Biochemist: The target is a glycerophosphoryl diester phosphodiesterase from Streptomyces, possibly just one domain of it.

Target sequence: MASLELAADRGADWVETDVQITKDGVPVLMHDDTVDRTTNGTGRVDELTAAQIAELTVDGGGRVPTLAELLASLKTRTPRLLLEVKGPQTSAAVDKVLELVANAGMSERTMLQSFDENIVRAAATSPWQTKVALLRSTLDADPVATARALDVDAYAAKAGALATRPSAVADLKKAGFEVFTWTVNSESEWQNVASWGVSGVITDRFDQFLQWRSAHCIEM

Starting minibinder, 87 residues: QLEVIYSAGSRHPTPAQQEALEEAARDLIEELREEVGGEVDEDSFFVFTDADDDEDEDVDVFVLFVNLGDRVKELPLTFPADDDDDQ

A model of the two together, with the target as the first chain:
Amino acid sequence: MASLELAADRGADWVETDVQITKDGVPVLMHDDTVDRTTNGTGRVDELTAAQIAELTVDGGGRVPTLAELLASLKTRTPRLLLEVKGPQTSAAVDKVLELVANAGMSERTMLQSFDENIVRAAATSPWQTKVALLRSTLDADPVATARALDVDAYAAKAGALATRPSAVADLKKAGFEVFTWTVNSESEWQNVASWGVSGVITDRFDQFLQWRSAHCIEM
Amino acid sequence: QLEVIYSAGSRHPTPAQQEALEEAARDLIEELREEVGGEVDEDSFFVFTDADDDEDEDVDVFVLFVNLGDRVKELPLTFPADDDDDQ
């Protein structure tokens, strides 16, 4: 949580995080399906209650944040939220995540992303309307057709995947889709992906990126 | 304007891994200069981590990319993530 708040306070355009859903249906900020690697606890997030998760200590100190806590923190700040929901999830679980975002007043500042096409479809058809991105580790044969079929707003592809066919970036943008690329952490990578015309870069070196972008007047 | 999305916890090369990647990049640049008979800019390469696997892997994989304008050349490098059981 503190690193996301720091990035938000230092001028990141978006912050990105992962959610897992507890046994009793509470979204928490956790990358892994289990708590074992990053906390003093053991077990799957989906087999623990929110109360049990709240008792855990994260390695290095602190607690596992809830999505509600993150949303409240971001509400008083300016960046948008790129929220990854990992599969599998039911449509009801996706609706509950989006309802929580809406109840926090964050719907217009949140984009849901997933590798799981069922989650993407559930978000696109949910009564809790939000922007949606499709995550990809490898390119679809026809990224434009895929993005249209899933009714997404953005295509978020691994930089290495885009590198195999950079013209896919222009094709997607001409068709009206935003393109994000992940995870790129150096000036040479930023120069390369910028030359392809991506809409945004996902990085953990955001302040170096801001300095680089300012010095090079990218997207003028 | 090109936007930045902060994502915490992506995998970075260690200083030792970074040094090995830089050496591999120099070797690749030199090989490409021999093949194409011209200048290959050192700024033509970039690296990303394969950070989306779950936690059961014993290795880090980083991929060097060289942008040749009309194509991208890639070289994956594999490192032990935590292999000091031998020491």

Where do they meet?

Structural biologist: The binder's first strand runs between two target strands, pairing with Trp14 and Glu16 on one side and Val201 and Thr203 on the other. The following loop reaches the target's Asp204 and Arg205, while the second and third strands face the helices bearing its Gly160 and Trp196. Every structure and outcome here is computed, not measured.

Biochemist: The first variant changes the binder's phenylalanine 46 to glutamine and glutamate 74 to glutamine. What do the old residues touch?

Structural biologist: Phe46, in the second strand, rests against the target's Asn192 and Trp196; Glu74, in the fourth, grazes its Thr164. The variant ranks far better and becomes the incumbent, with both edits carried forward. Gln46 keeps the packing and adds hydrogen bonds to the target's Ser195 and Trp196, while Gln74 makes no steady contact. An amide probably suits this partly polar patch, though the edits share the credit.

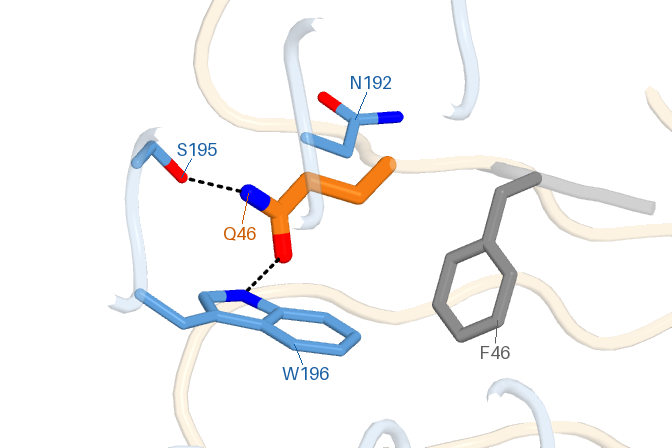
Phenylalanine 46 to glutamine, with the old binder laid onto the new pose: old side chain gray, new one orange, and target Asn192, Ser195 and Trp196 blue. In every panel, a dashed line is a polar contact in that particular model; a bond that most other predictions lack is treated as absent in the text.

Biochemist: What about valine 4 to leucine with glycine 9 to proline?

Structural biologist: Val4, in the first strand, lies against the target's Ala12, Phe206, Phe209 and Leu210; Gly9, in the loop, brushes its Asp204. This pair ranks worse. Leu4 keeps valine's contacts and Pro9 presses on Asp204, but the binder's Ser10 loses its hydrogen bonds to the target's Asn185 and Asp204. The rigid proline may distort the loop.

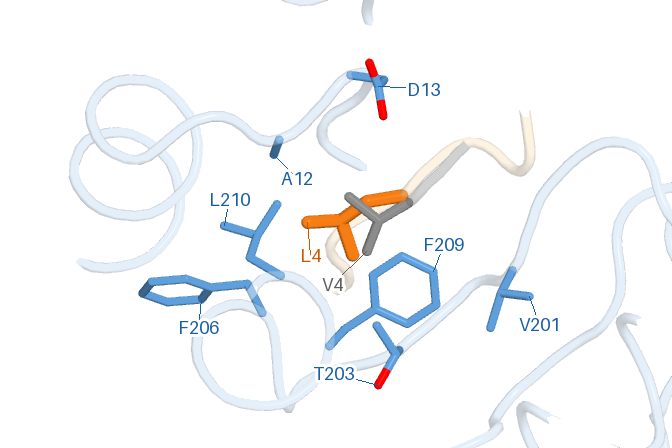
Valine 4 to leucine, near target Ala12, Phe206, Phe209 and Leu210.

Biochemist: And threonine 49 to valine?

Structural biologist: Thr49, in the second strand, hydrogen-bonds through its backbone to the target's Glu189. The edit is predicted to be very harmful. Val49 loses that bond and only skims Glu189. The side chains are similar in shape, so the hydroxyl may help position the backbone, but the contacts hardly explain so large a drop.

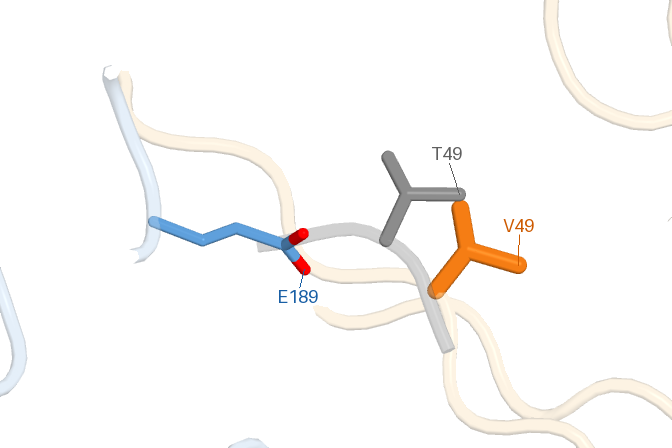
Threonine 49 to valine, beside target Glu189.

Biochemist: How does isoleucine 5 to leucine fare?

Structural biologist: Ile5, in the first strand, nestles among the target's Trp14, Glu16, Leu82, Phe180 and Ile202. The variant ranks about the same, so the incumbent stays. Leu5 gives up the Glu16 contact but keeps the rest, including backbone pairing. This largely hydrophobic pocket seems to accept either shape.

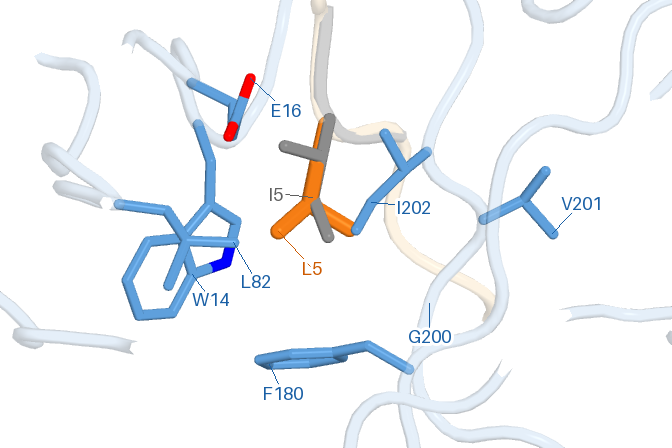
Isoleucine 5 to leucine, among target Trp14, Glu16, Leu82, Phe180 and Ile202.

Biochemist: Suppose we change phenylalanine 48 to aspartate and asparagine 67 to aspartate.

Structural biologist: Phe48, in the second strand, sits among the target's Ala159, Ala163, Glu189, Asn192, Val193 and Trp196. Asn67, in the third, lightly touches its Ala163, Pro166 and Trp196. The result ranks far worse, and the binder cannot be placed reliably. Burying a carboxylate near Glu189 would plausibly be costly, but either edit could be responsible.

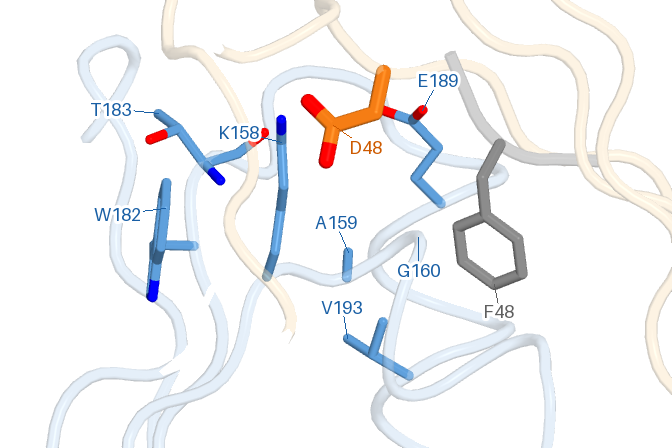
Phenylalanine 48 to aspartate, with the variant laid onto the earlier pose near target Ala159, Glu189 and Val193.

Biochemist: What happens with glycine 9 to tyrosine and asparagine 67 to tryptophan?

Structural biologist: Both old residues make light contact, Gly9 with the target's Asp204 and Asn67 around its Ala163. Together the edits are predicted to be very harmful. Tyr9 reaches the target's His31 and hydrogen-bonds to its Arg37, while Trp67 only grazes its Ala163 and Trp196. The binder's Ser10 and His12 lose contacts, so the added bulk may displace their loop.

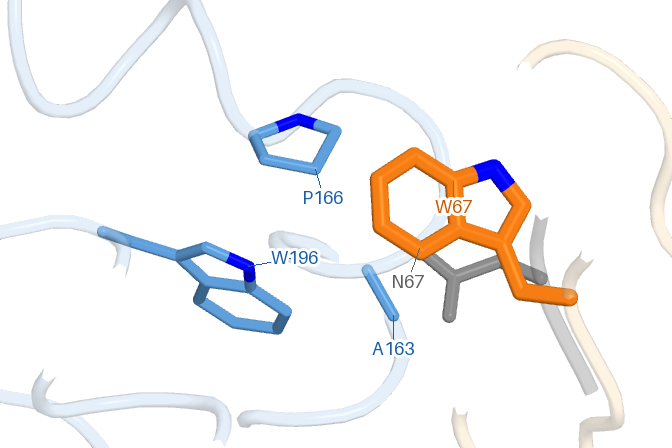
Asparagine 67 to tryptophan, near target Ala163, Pro166 and Trp196.

Biochemist: And phenylalanine 65 to threonine?

Structural biologist: Phe65, in the third strand, leans on the target's Gly160 and Thr164. This variant ranks far better and is the new incumbent, adding Thr65 to the two glutamines. Thr65 only brushes the target's Gly160 and Ala163, so no new bond of its own explains the gain. Perhaps the smaller side chain lets the sheet settle against that helix, and threonine generally suits strands.

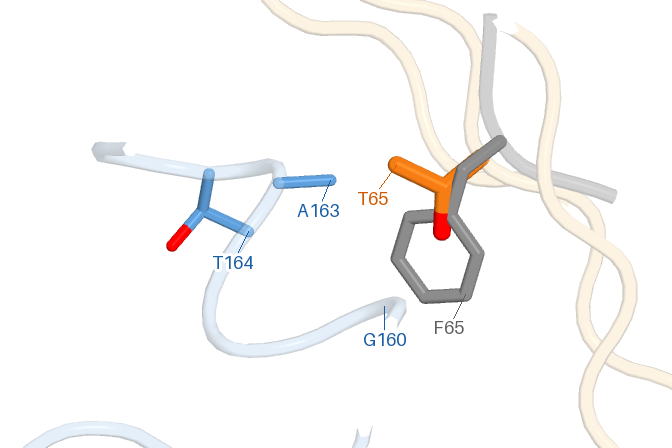
Phenylalanine 65 to threonine, facing target Gly160, Ala163 and Thr164.

Biochemist: What of glutamate 3 to aspartate with valine 4 to alanine?

Structural biologist: Glu3, in the first strand, hydrogen-bonds to the target's Trp14 and lies near its like-charged Asp13; Val4 touches its Phe206, Phe209 and Leu210. The pair is predicted to be harmless but no improvement, and is not kept. Asp3 gains a salt bridge to the target's Arg80, while Ala4 loses Leu210. These changes may offset each other, and backbone pairing survives.

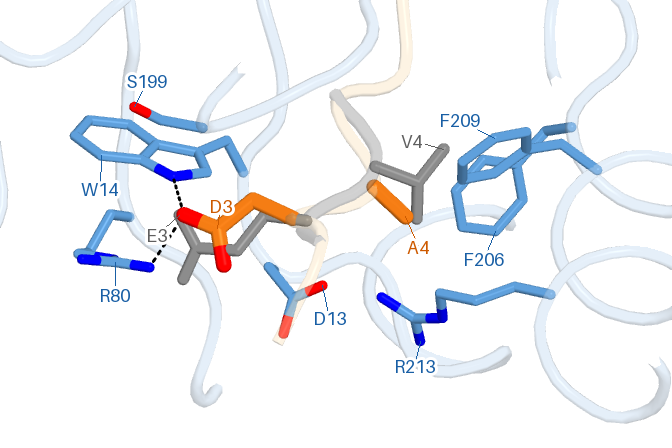
Glutamate 3 to aspartate and valine 4 to alanine, near target Asp13, Trp14, Arg80, Phe206 and Phe209.

Biochemist: How about glutamine 1 to valine?

Structural biologist: Gln1, at the binder's tip, skims the target's Ser199, Glu219 and Met220. The ranking hardly moves, and the incumbent stands. Val1 is just as loosely engaged, with the target's Ser199 and Arg213, so this position probably contributes little.

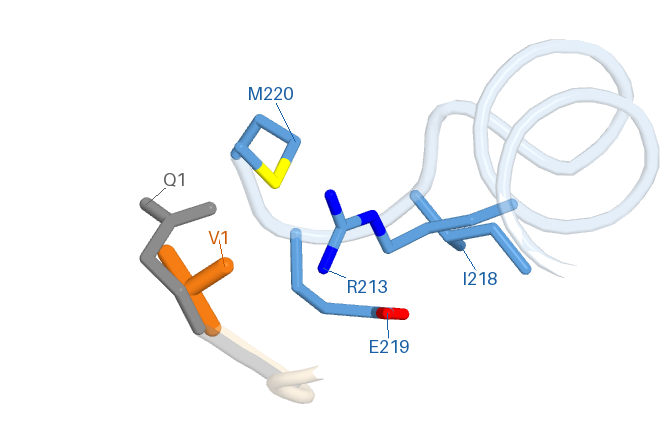
Glutamine 1 to valine, near target Arg213, Ile218, Glu219 and Met220.

Biochemist: And glutamine 46 to isoleucine?

Structural biologist: In the incumbent, Gln46 hydrogen-bonds to the target's Asn192, Ser195 and Trp196. Isoleucine ranks worse. It keeps only the packing against Trp196, having no polar group to offer. With the earlier phenylalanine, this suggests that the patch favors hydrogen bonding over hydrophobic contact alone.

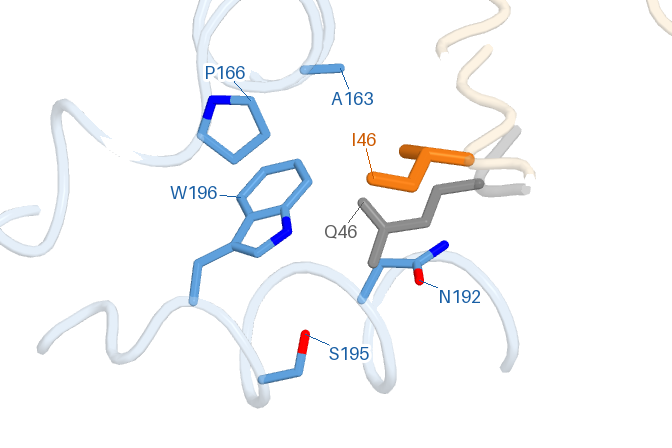
Glutamine 46 to isoleucine, beside target Asn192, Ser195 and Trp196.

Biochemist: What does asparagine 67 to aspartate do alone?

Structural biologist: Asn67 now hydrogen-bonds to the backbone of the target's Ala163. The edit is predicted to be very harmful. Asp67 loses that bond, and the binder's Ser10 loses contacts too. Asparagine can donate to a backbone carbonyl, whereas charged aspartate cannot, which is the likely reason. So the earlier double-aspartate result cannot be pinned on position 48 alone.

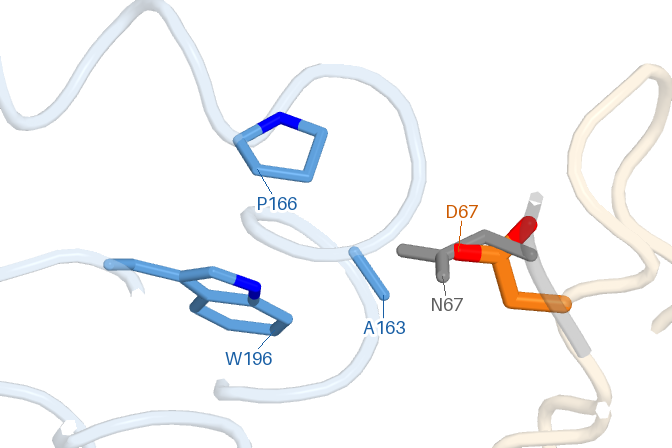
Asparagine 67 to aspartate, near target Ala163, Pro166 and Trp196.

Biochemist: Take valine 4 to lysine with tyrosine 6 to isoleucine.

Structural biologist: Val4 occupies its hydrophobic patch, and Tyr6, further along the strand, lies against the target's Ser3, Leu4, Ala7, Asp204 and Phe206. This combination ranks far worse. Lys4 forms a salt bridge with the target's Asp13, but leaves Phe206 and approaches its positive Arg213. Ile6 loses Ser3, Leu4 and Asp204. Both charge repulsion and poorer packing could contribute.

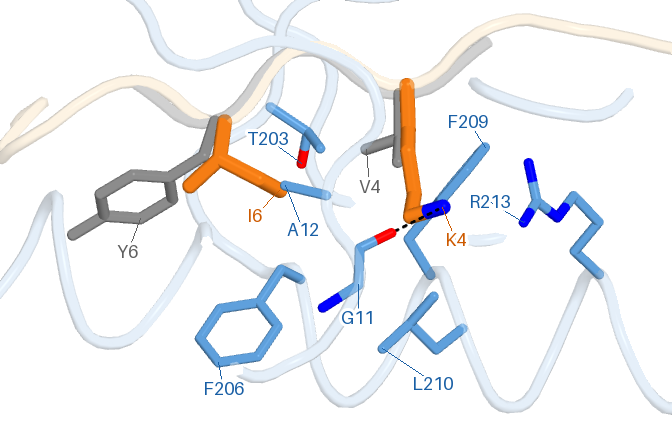
Tyrosine 6 to isoleucine and valine 4 to lysine, near target Ala12, Phe206, Phe209, Leu210 and Arg213.

Biochemist: And serine 10 to glycine?

Structural biologist: Ser10, in the loop, touches the target's Thr183 and hydrogen-bonds to its Asn185 and Asp204. The edit is predicted to be harmless, though without gain, so serine stays. Gly10 retains just the backbone bond to Asp204, which may matter more than the hydroxyl's bonds.

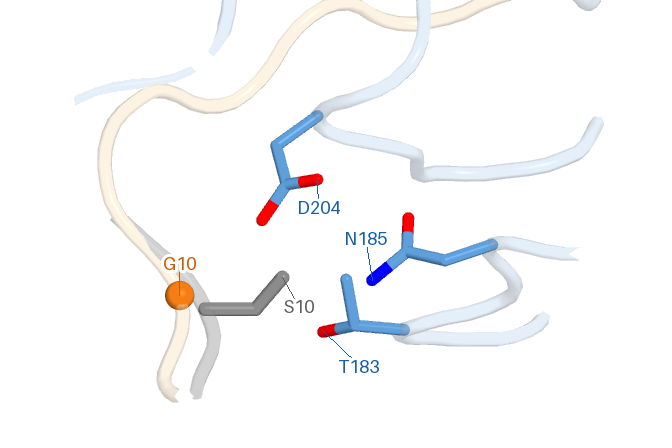
Serine 10 to glycine, beside target Thr183, Asn185 and Asp204.

Biochemist: What about glycine 69 to tryptophan?

Structural biologist: Gly69, in a loop after the third strand, grazes the target's Ala163 and Pro166. The variant ranks level with the incumbent and is not adopted. Trp69 finds no steady target contact, so its bulk probably points away from the interface.

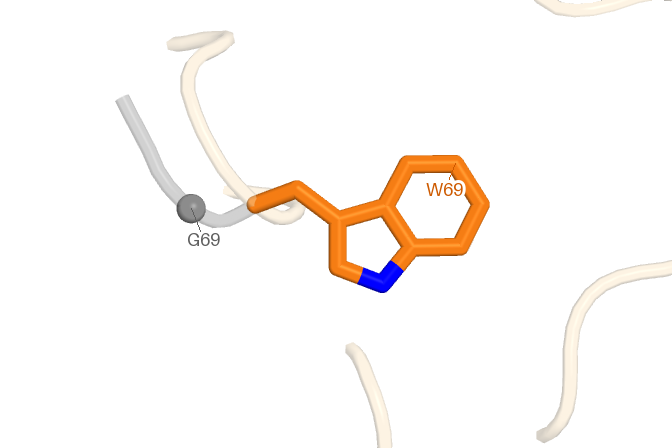
Glycine 69 to tryptophan, with no target residue close enough to draw.

Biochemist: How does tyrosine 6 to isoleucine fare alone?

Structural biologist: Tyr6, as before, reaches from the target's Ser3 and Leu4 to its Asp204. The variant ranks worse. Ile6 preserves backbone pairing and picks up the target's Ala12 and Val15, but loses those farther contacts, probably because it is shorter. The drop is smaller than with Lys4 present, suggesting that lysine adds harm of its own.

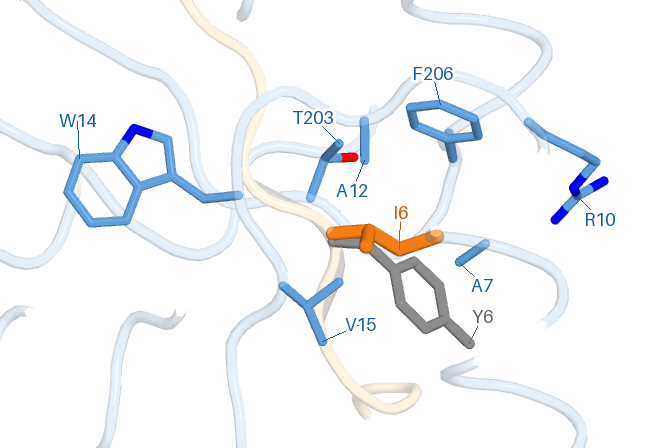
Tyrosine 6 to isoleucine, near target Ala7, Ala12, Val15 and Phe206.

Biochemist: And phenylalanine 48 to arginine with glycine 69 to asparagine?

Structural biologist: Phe48 fills the hollow lined by the target's Ala159, Val193 and Trp196, while Gly69 skims its Ala163 and Pro166. These edits are predicted to be very harmful, leaving no trustworthy model of the complex. Since position 69 tolerates tryptophan, I suspect the charged arginine in a mostly hydrophobic site, although it is never tested alone.

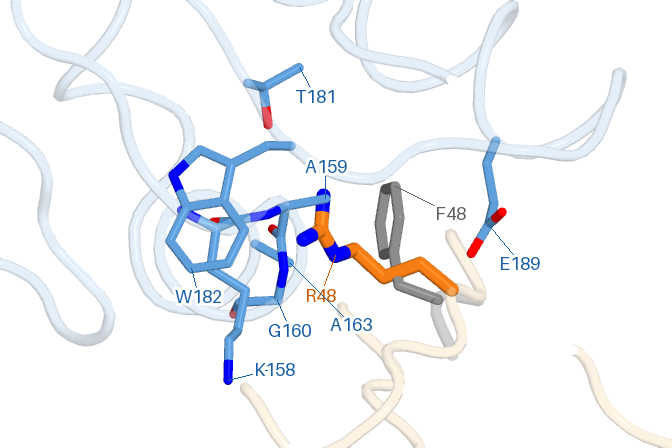
Phenylalanine 48 to arginine, with the variant laid onto the earlier pose near target Ala159, Ala163 and Glu189.

Biochemist: What about histidine 12 to lysine with aspartate 70 to tryptophan?

Structural biologist: His12, in the loop after the first strand, touches the target's Asn185 and hydrogen-bonds to its Asp204 and Arg205. Asp70, in another loop, brushes its Thr164 through Ser167. The variant ranks worse. Lys12 loses those bonds and puts positive charge beside Arg205, while Trp70 makes no steady contact. Lysine is the likelier cause, but the edits are not separated.

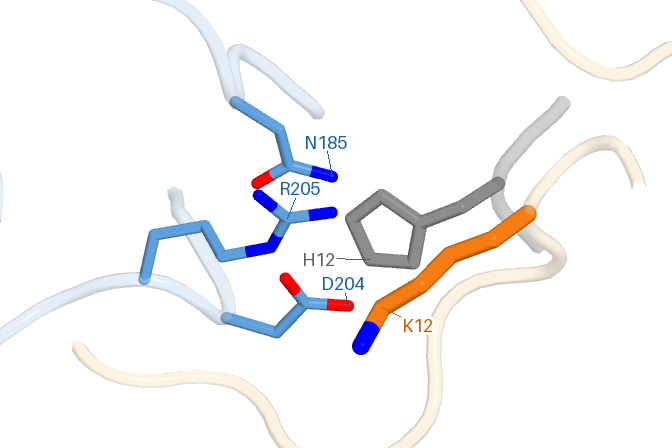
Histidine 12 to lysine, beside target Asn185, Asp204 and Arg205.

Biochemist: Which design is best overall?

Structural biologist: The one carrying phenylalanine 46 to glutamine, phenylalanine 65 to threonine and glutamate 74 to glutamine. It ranks far better than the start, and its interface is predicted with confidence.

Final sequence: QLEVIYSAGSRHPTPAQQEALEEAARDLIEELREEVGGEVDEDSFQVFTDADDDEDEDVDVFVLTVNLGDRVKQLPLTFPADDDDDQ

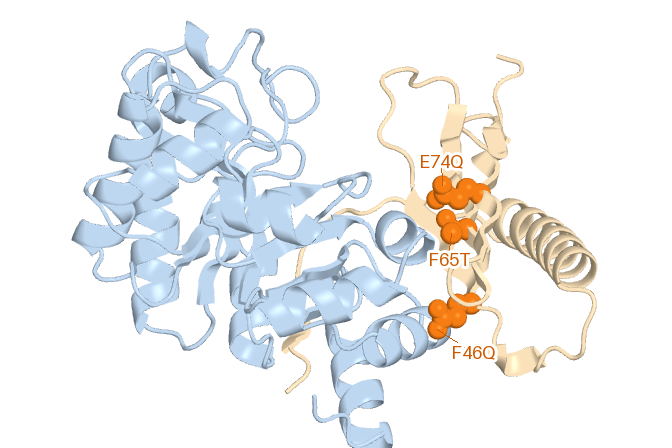
The final complex, with the target pale blue, the binder pale orange and the side chains that differ from the start as orange spheres.

Biochemist: So what does this target want from a binder?

Structural biologist: The predictions favor a first strand paired with the target on both edges and supported by hydrophobic side chains: the binder's Leu2, a modest nonpolar residue at 4, isoleucine or leucine at 5, and tyrosine's reach at 6. In the next loop they favor a backbone bond from position 10 to the target's Asp204 and, less certainly, Gly9 and His12.

Against the target's helices, they favor a binder with hydrogen-bonding amides at 46 and 67, threonine at 49, a small side chain such as threonine at 65, and probably an aromatic ring at 48. Positions 1, 10 and 69 tolerate the side chains tried singly.

They disfavor aspartate at 67, valine at 49 and isoleucine at 6 or 46. On evidence from paired edits only, they also argue against charge at 48, lysine at 4 or 12, proline or tyrosine at 9, and tryptophan at 67.